# Substitutions in a nanobody against a TonB C-terminal domain protein

The target was a TonB C-terminal domain-containing protein from Lysobacter, or possibly one domain of it. The site comprised a helical face, an adjoining loop, and the C-terminal strand and tail.

Target sequence: MKTLLLCSTLLACNAAIAAPDFDARITAAKAAVATRPGFIYDTAMVPAIHHALVPCVPKGNDPARGGDFVLVADVDRSGRASNIDVRPASPLARCFARTFAALTLRPPPLVPGQARYPVVVEMLTKP

Starting nanobody (VHH, 121 residues): EVQLVESGGGLVQPGGSLRLSCAASGSIYRIYSMAWYRQAPGKGRELVAGIGSRGSIYYADSVKGRFTISRDNAKNTLYLQMNSLRPEDTAVYYCAFVVRKRFTSPPKEYWGQGTLVTVSS

Predicted complex (target, then binder):
């Protein structure tokens, strides 16, 4: 099978590489939150997200300077995040991606056969 | 301090409708999630409907198609439109928000005091 070649040739590659694109990952994560266990998990994750953001914000400063960004990630059974991507990749977003990657989250509500749970974090840096 | 106040409960006949409101007041930097719970006598508290931190909406199977959750961000108010009410919907309804009071504060969960909904003939 020459799947990799199809990806490389025209860069149709983004879809042919099997990794879902950024918007598709957002859609999957939103669908996960629309279930009872997913809603509970999303709500319970909020304090951990905040904890990861704090080191990325200068002391005494409002995070308004970074602008908004979106993070997508996959969380495994142990609560570790992988496949982390941010858009736009501002300095604040890149810092958060590192601190988020270092978190141990609660075990996500995986269904049988699912190895990784999709999450999305929408970060508003202004009130 | 953050306070949540529910309103709109009351007595209604089966098949009727009610609209619950939950208004948040106080120091609010950001609201992350909003939900309606209910508790019938002798039962545990049940999640009825919620709006997640990214706007995704959840409904319990028992209310899907009959209840509609919505919000007004300008007023920091959550709504529950309840149609086709049944006696088993009788409960005290509570709202719960996860709120960050200031950009330096951690998010916390806040609950209202509840509003009673009674569905009987």
């Amino acid at each position: 099978m020459k799947t990799l070649l199809l990806c490389s040739t025209l860069l149709a590659c983004n879809a042919a590489i099997a990794a879902p694109d950024f918007d598709a990952r957002i859609t999957a994560a939103k669908a996960a939150v629309a279930t009872r266990p997913g809603f509970i998990y999303d709500t319970a994750m909020v304090p951990a997200i905040h904890h990861a953001l704090v080191p990325c914000v200068p002391k005494g400063n409002d995070p308004a300077r970074g602008g908004d960004f979106v993070l997508v990630a996959d969380v495994d059974r142990s609560g570790r995040a992988s496949n982390i991507d941010v858009r736009p990749a501002s300095p604040l977003a890149r810092c958060f991606a590192r601190t988020f990657a270092a978190l141990t989250l609660r075990p996500p509500p995986l269904v049988p056969g699912q190895a990784r749970y999709p999450v999305v974090v929408e970060m508003l840096t202004k009130p | 301090e953050v306070q949540l106040v529910e309103s709109g409960g009351g007595l209604v006949q089966p098949g009727g409708s009610l609209r619950l409101s939950c208004a948040a007041s106080g120091s609010i930097y950001r609201i992350y999630s909003m939900a309606w719970y209910r508790q019938a006598p002798g039962k545990g508290r049940e999640l009825v409907a919620g709006i997640g931190s990214r706007g995704s909406i959840y409904y319990a199977d028992s209310v899907k198609g009959r209840f509609t959750i919505s919000r007004d961000n300008a007023k920091n108010t959550l709504y529950l439109q309840m149609n086709s009410l049944r006696p088993e919907d009788t409960a005290v309804y509570y709202c719960a928000f996860v709120v960050r009071k200031r950009f330096t504060s951690p998010p916390k969960e806040y609950w209202g005091q509840g509003t009673l909904v009674t569905v009987s003939s």

All structures and effects on binding were computational predictions, not measurements. Numbering is sequential along each chain and follows no antibody scheme. Each step was made from, and compared with, the best design so far, called the reference.

## 1. S33L and Y58R

In the S33L/Y58R variant, the predicted interaction with the target was greatly weakened. In the reference, binder Tyr58 in CDR2 lay against target Ala34, Thr35, Arg36 and Phe39, while binder Ser33 in CDR1 only grazed target Thr43. The variant could not be placed reliably, and the two effects were not separated.

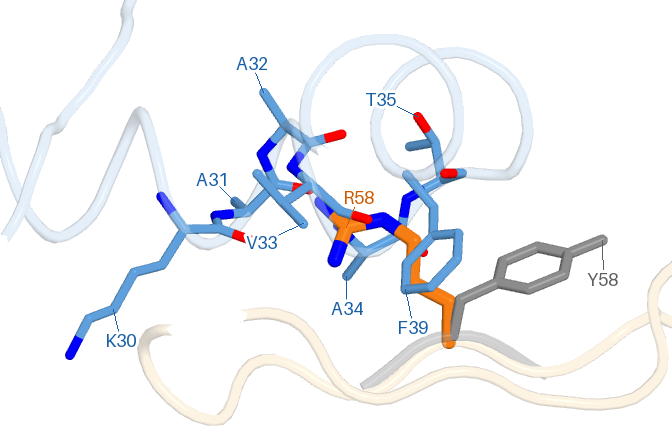
Y58R laid onto the earlier pose, with the old side chain gray, the new one orange, and target residues including Ala34, Thr35 and Phe39 blue. Only one of the repeated predictions is pictured each time, with dashes for its possible hydrogen bonds; only those that persist from model to model count as bonds in the text.

## 2. Y58H

Under Y58H, computed affinity went down sharply. No trustworthy pose emerged. Histidine kept a ring, but a smaller, more polar one that may have covered the patch from target Ala34 to Phe39 less well.

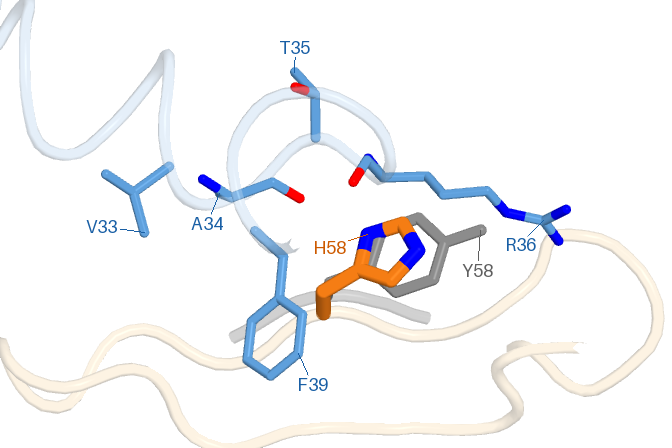
Y58H beside target Ala34, Arg36 and Phe39.

## 3. Y29I and G50Y

The Y29I/G50Y variant was predicted to be a far worse binder than the reference. Binder Tyr29 in CDR1 had brushed target Asp62, Lys126 and Pro127, and binder Gly50 in CDR2 had just reached target Phe39. A ring replacing glycine may have crowded Phe39, but the uncertain pose left this open.

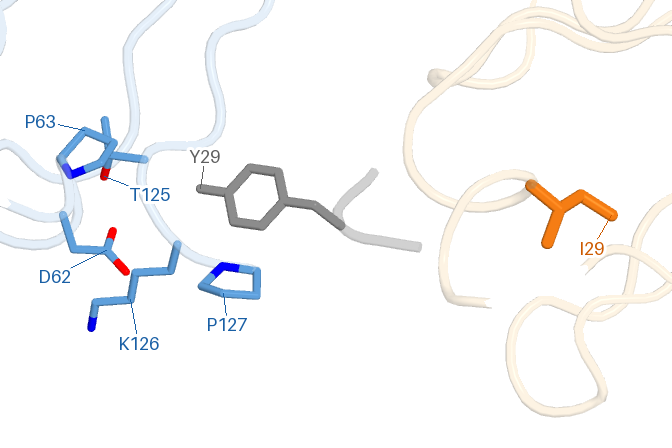
Y29I overlaid on the earlier pose, near target Asp62, Lys126 and Pro127.

## 4. R30W and Y58I

Modelling suggested that R30W with Y58I may have rendered the binder less potent than the reference. Binder Arg30 in CDR1 had rested on target Leu124 and hydrogen-bonded to its backbone. The variant had no dependable pose; losing that arginine, the binder's Tyr58 ring, or both could have been responsible.

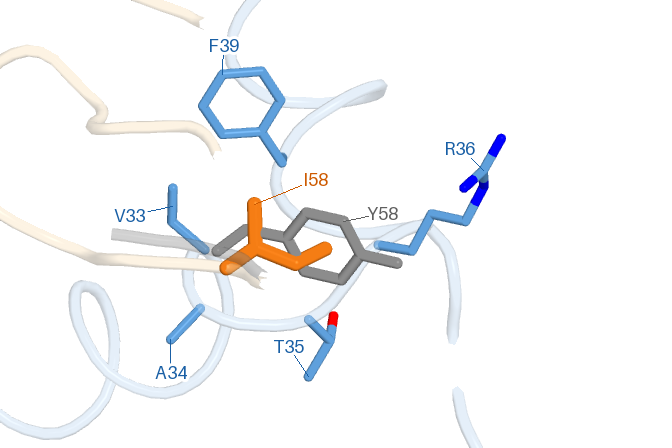
Y58I beside target Thr35, Arg36 and Phe39.

## 5. Y58W

My read of the prediction for Y58W was a probable large loss in affinity. The model found no convincing placement. An aromatic ring alone was evidently insufficient, and tryptophan may have been too bulky for the space beside target Arg36 and Phe39.

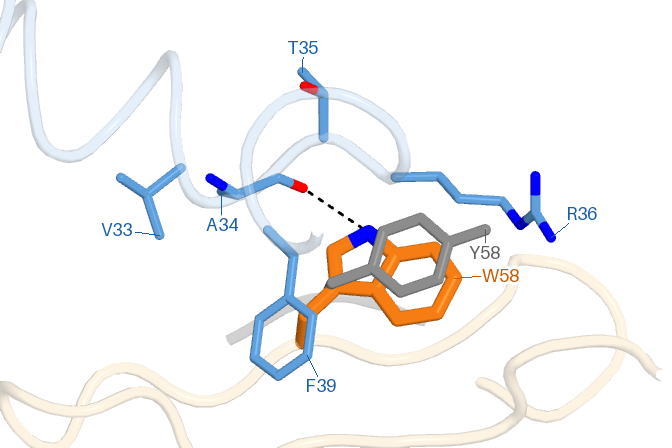
Y58W with target Ala34, Arg36 and Phe39.

## 6. Y58R

The Y58R substitution greatly reduced predicted affinity on its own, so S33L was not needed to explain step 1. The pose was again unresolved. Arginine removed the ring and may have brought a positive charge too near target Arg36.

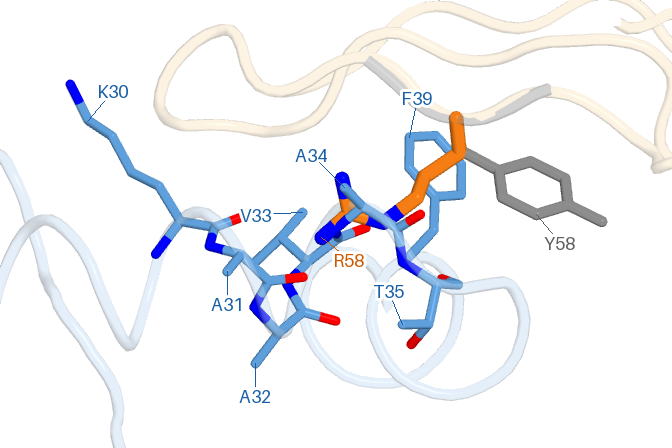
Y58R superimposed on the earlier pose, near target Lys30, Ala34 and Phe39.

## 7. S53P and P106Q

In the S53P/P106Q variant, the modelled interaction was weakened. Binder Ser53 in CDR2 had hydrogen-bonded to target Asp42 through both backbone and side chain. Proline, which can donate neither bond, simply lay against target Asp42, Thr43 and Val46. Binder position 106 in CDR3 made only marginal contact before and after, so the lost bonds seemed the likelier cause, although neither substitution was isolated.

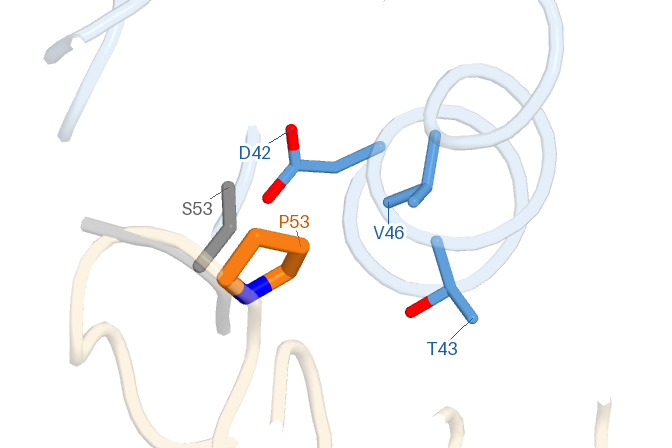
S53P with target Asp42, Thr43 and Val46.

## 8. Y58E

Under Y58E, expected affinity fell steeply. Glutamate could in principle have paired with target Arg36, but no reliable complex appeared. With both charges and two other rings disfavored, this patch seemed to depend on tyrosine's particular shape.

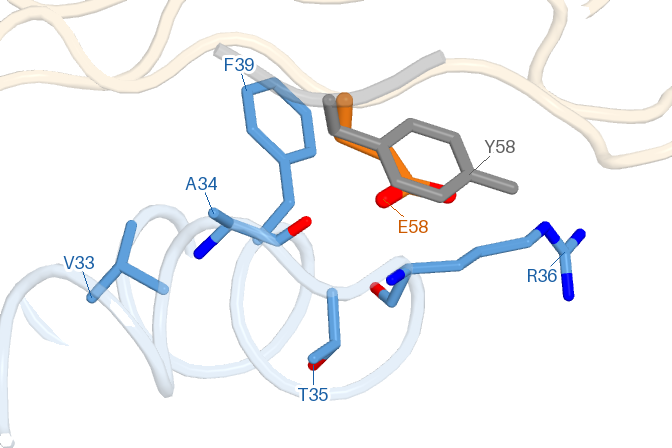
Y58E near target Thr35, Arg36 and Phe39.

## 9. T104Y and S105D

The T104Y/S105D variant was computed to be a better binder than the reference. Both original CDR3 residues had only skimmed target His50. Binder Tyr104 now lay on target Val54 and Lys59 and hydrogen-bonded to the Val57 backbone, while the backbone of binder Asp105 bonded to target His50. Binder Phe103 also moved from target Asn61 and Asp62 to the nonpolar Leu53 and Val57, plausibly a better setting for its ring. Both substitutions were carried forward, their individual shares unknown.

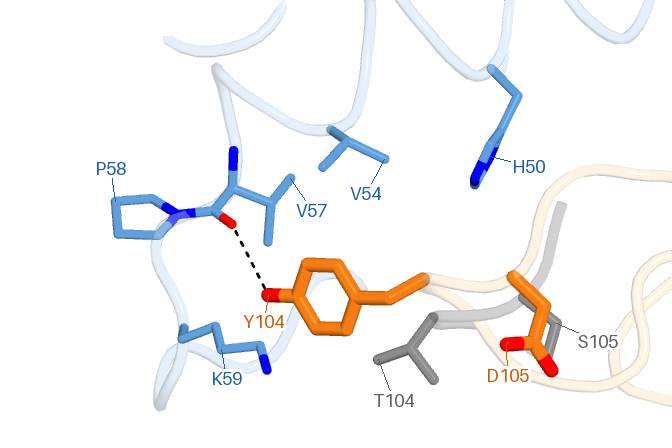
T104Y and S105D with target His50, Val54, Val57 and Lys59.

## 10. R54S

By the prediction, R54S may have made the binder far more potent than the reference. Binder Arg54 in CDR2 had lain along target Val120, Val121 and Glu122, forming a salt bridge with Glu122 but sitting near the like charge of target Lys30. Serine still touched Glu122, and binder Arg30 gained a hydrogen bond to that residue's backbone. Relief of repulsion or crowding perhaps outweighed the lost salt bridge. R54S entered the reference.

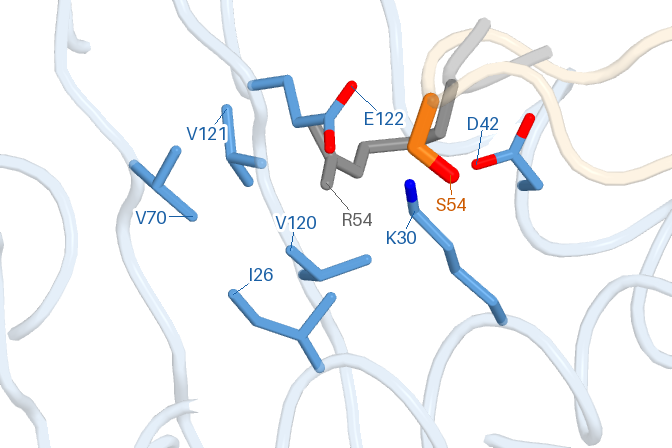
R54S among target Lys30, Asp42, Val120 and Glu122.

## 11. G50V and Y104M

I read the computed result for G50V with Y104M as probably a large loss in affinity. No credible pose was obtained. Methionine lacked the ring and hydroxyl with which binder Tyr104 had engaged target Val54 and the Val57 to Lys59 loop, while valine added bulk near target Phe39. Either could have contributed.

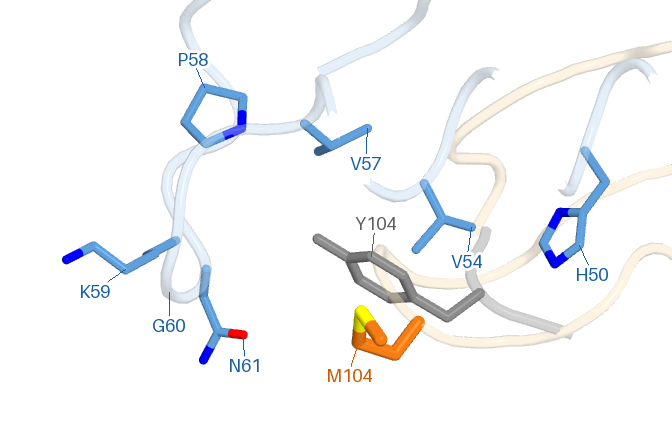
Y104M near target Val54, Val57, Pro58 and Lys59.

## 12. G50W

The G50W substitution strongly reduced modelled affinity. Tryptophan reached target Val33, Phe39 and Asp42 and hydrogen-bonded to Thr43. However, binder Ala35 left target Phe39, binder Ser53 lost its backbone bond to target Asp42, and binder Ser33 lost the bond it had by then formed to target Thr43. The large ring appeared to act as a wedge, gaining contacts at its neighbors' expense.

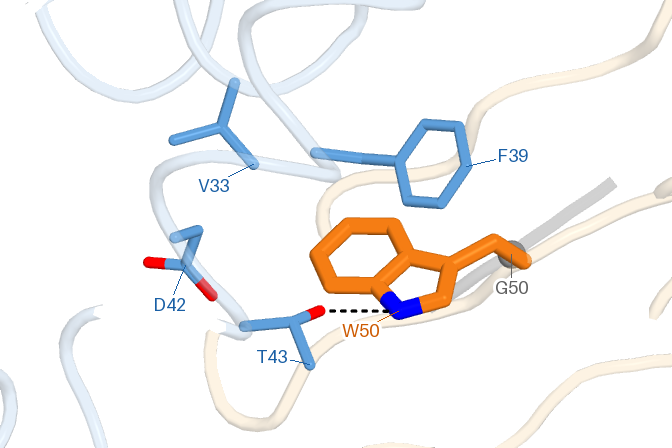
G50W with target Val33, Phe39, Asp42 and Thr43.

## 13. Y29P and Y58R

In the Y29P/Y58R variant, the predicted interaction was much weaker. Binder Tyr29 had hydrogen-bonded to the target Thr125 backbone and leaned on Pro127, whereas proline made no lasting contact. Hydrogen bonds from binder Arg30 and Ser33 to target Glu122 and Thr43 also disappeared. Binder Arg58 touched the same residues as tyrosine had, but step 6 suggested it could still have been costly.

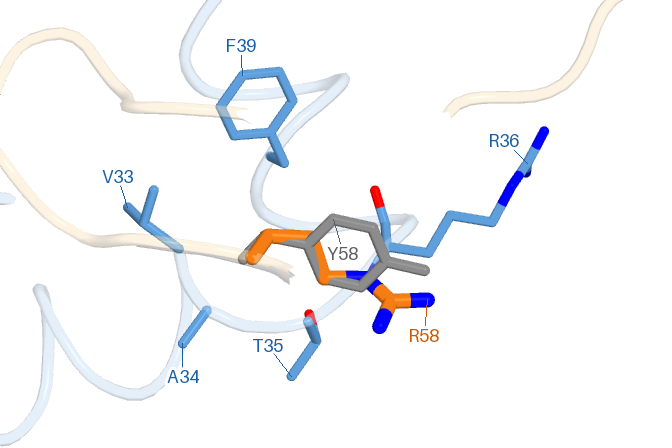
Y58R beside target Ala34, Thr35, Arg36 and Phe39.

## 14. Y29L

Under Y29L, computed affinity held about steady. Leucine gave up the contacts with target Thr125 and Pro127, while binder Phe103 picked up target Val54. Those tail contacts therefore seemed dispensable, and their loss alone was unlikely to explain step 13. The reference kept Tyr29.

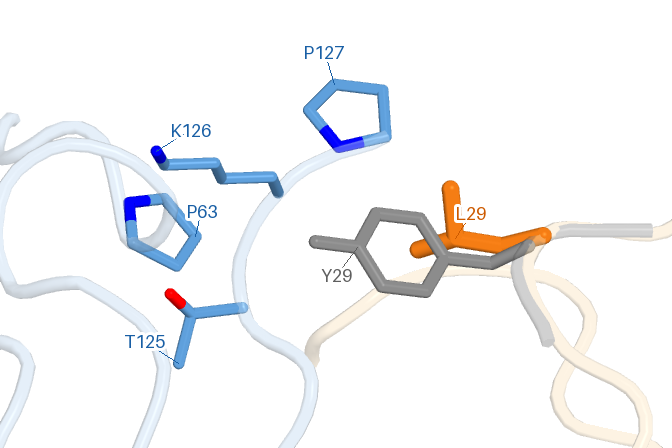
Y29L near target Thr125, Lys126 and Pro127.

## 15. Y32F and S33T

The Y32F/S33T variant was predicted to bind better than the reference. In CDR1, binder Phe32 kept tyrosine's contact with target Val46 and added His50, while binder Thr33 lost serine's hydrogen bond to target Thr43.

Elsewhere, binder Arg30 switched a hydrogen bond from the backbone of target Glu122 to that of Lys126, and binder Phe103 reached target Val54. Binder Arg100 bonded to the target His50 backbone, as binder Asp105 and Pro107 lost their hold on that histidine. Removing the ring hydroxyl may have let the binder settle differently against the helix, but neither substitution was tested alone. Both were carried forward.

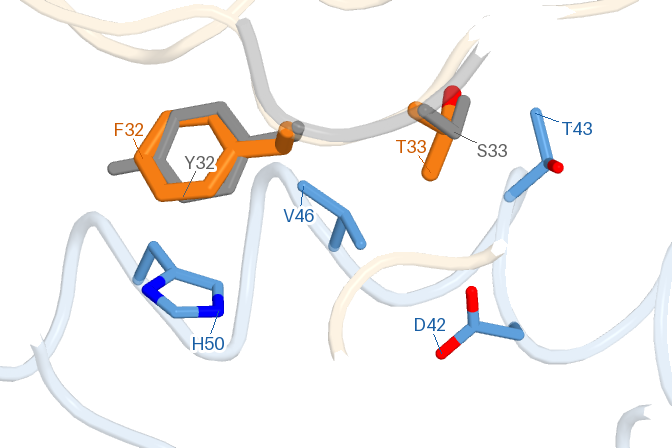
Y32F and S33T with target Asp42, Thr43, Val46 and His50.

## 16. Y104F and D105N

As modelled, Y104F with D105N appeared to leave the binder about as potent as the reference. Binder Phe104 stayed against target Val54 and Lys59 without tyrosine's hydrogen bonds to the Val57 and Pro58 backbone. Binder position 105 only grazed target His51 in either form. This suggested that the ring mattered more than its hydroxyl or the adjacent charge. The reference was unchanged.

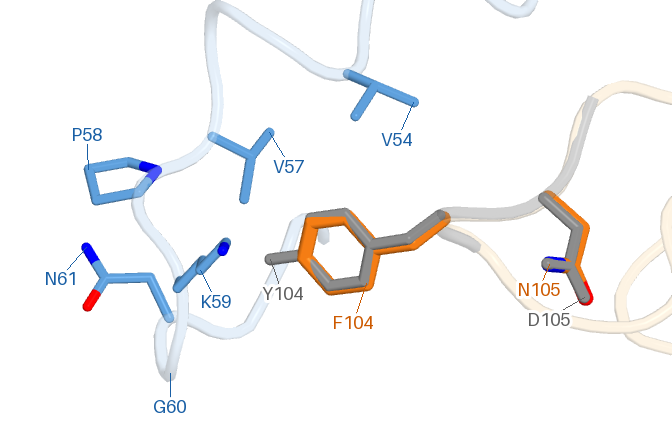
Y104F and D105N with target Val54, Val57, Pro58 and Lys59.

## The final design and what the target favored

The best design came from step 15 and carried Y32F, S33T, R54S, T104Y and S105D. It was predicted to bind far better than the start, with a confidently modelled interface.

Final sequence: EVQLVESGGGLVQPGGSLRLSCAASGSIYRIFTMAWYRQAPGKGRELVAGIGSSGSIYYADSVKGRFTISRDNAKNTLYLQMNSLRPEDTAVYYCAFVVRKRFYDPPKEYWGQGTLVTVSS

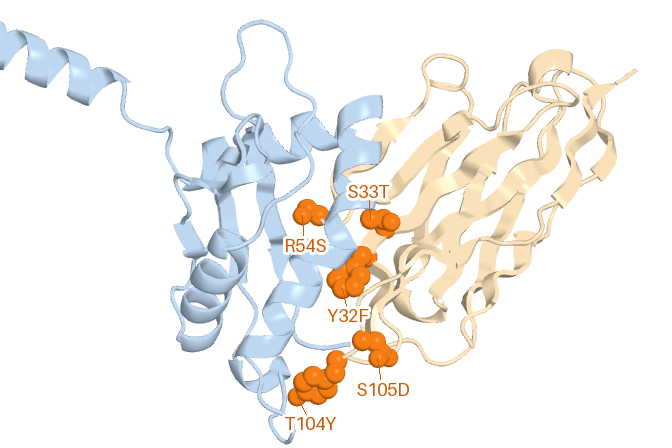
The final complex, with the target pale blue, the binder pale orange, and side chains that differ from the start as orange spheres.

Around target Phe39, the predictions favored binder Tyr58 and the minimal Gly50, alongside the untested Ala35 and Leu47. They also favored a hydrogen-bond donor, binder Ser53, facing target Asp42, and a small neutral residue at binder position 54 near target Lys30 and Glu122.

Farther along the site, they favored aromatic packing: binder Phe32, introduced with Thr33, against target Val46 and His50, and rings at binder positions 103 and 104 over target Leu53 to Lys59. Tyrosine and phenylalanine both appeared acceptable at 104. Binder Arg30 held the backbone of the target's tail, while binder position 29 tolerated leucine.

The predictions argued against replacing the binder's Tyr58, adding bulk at position 50, retaining arginine at 54 and, less certainly, placing proline at 53.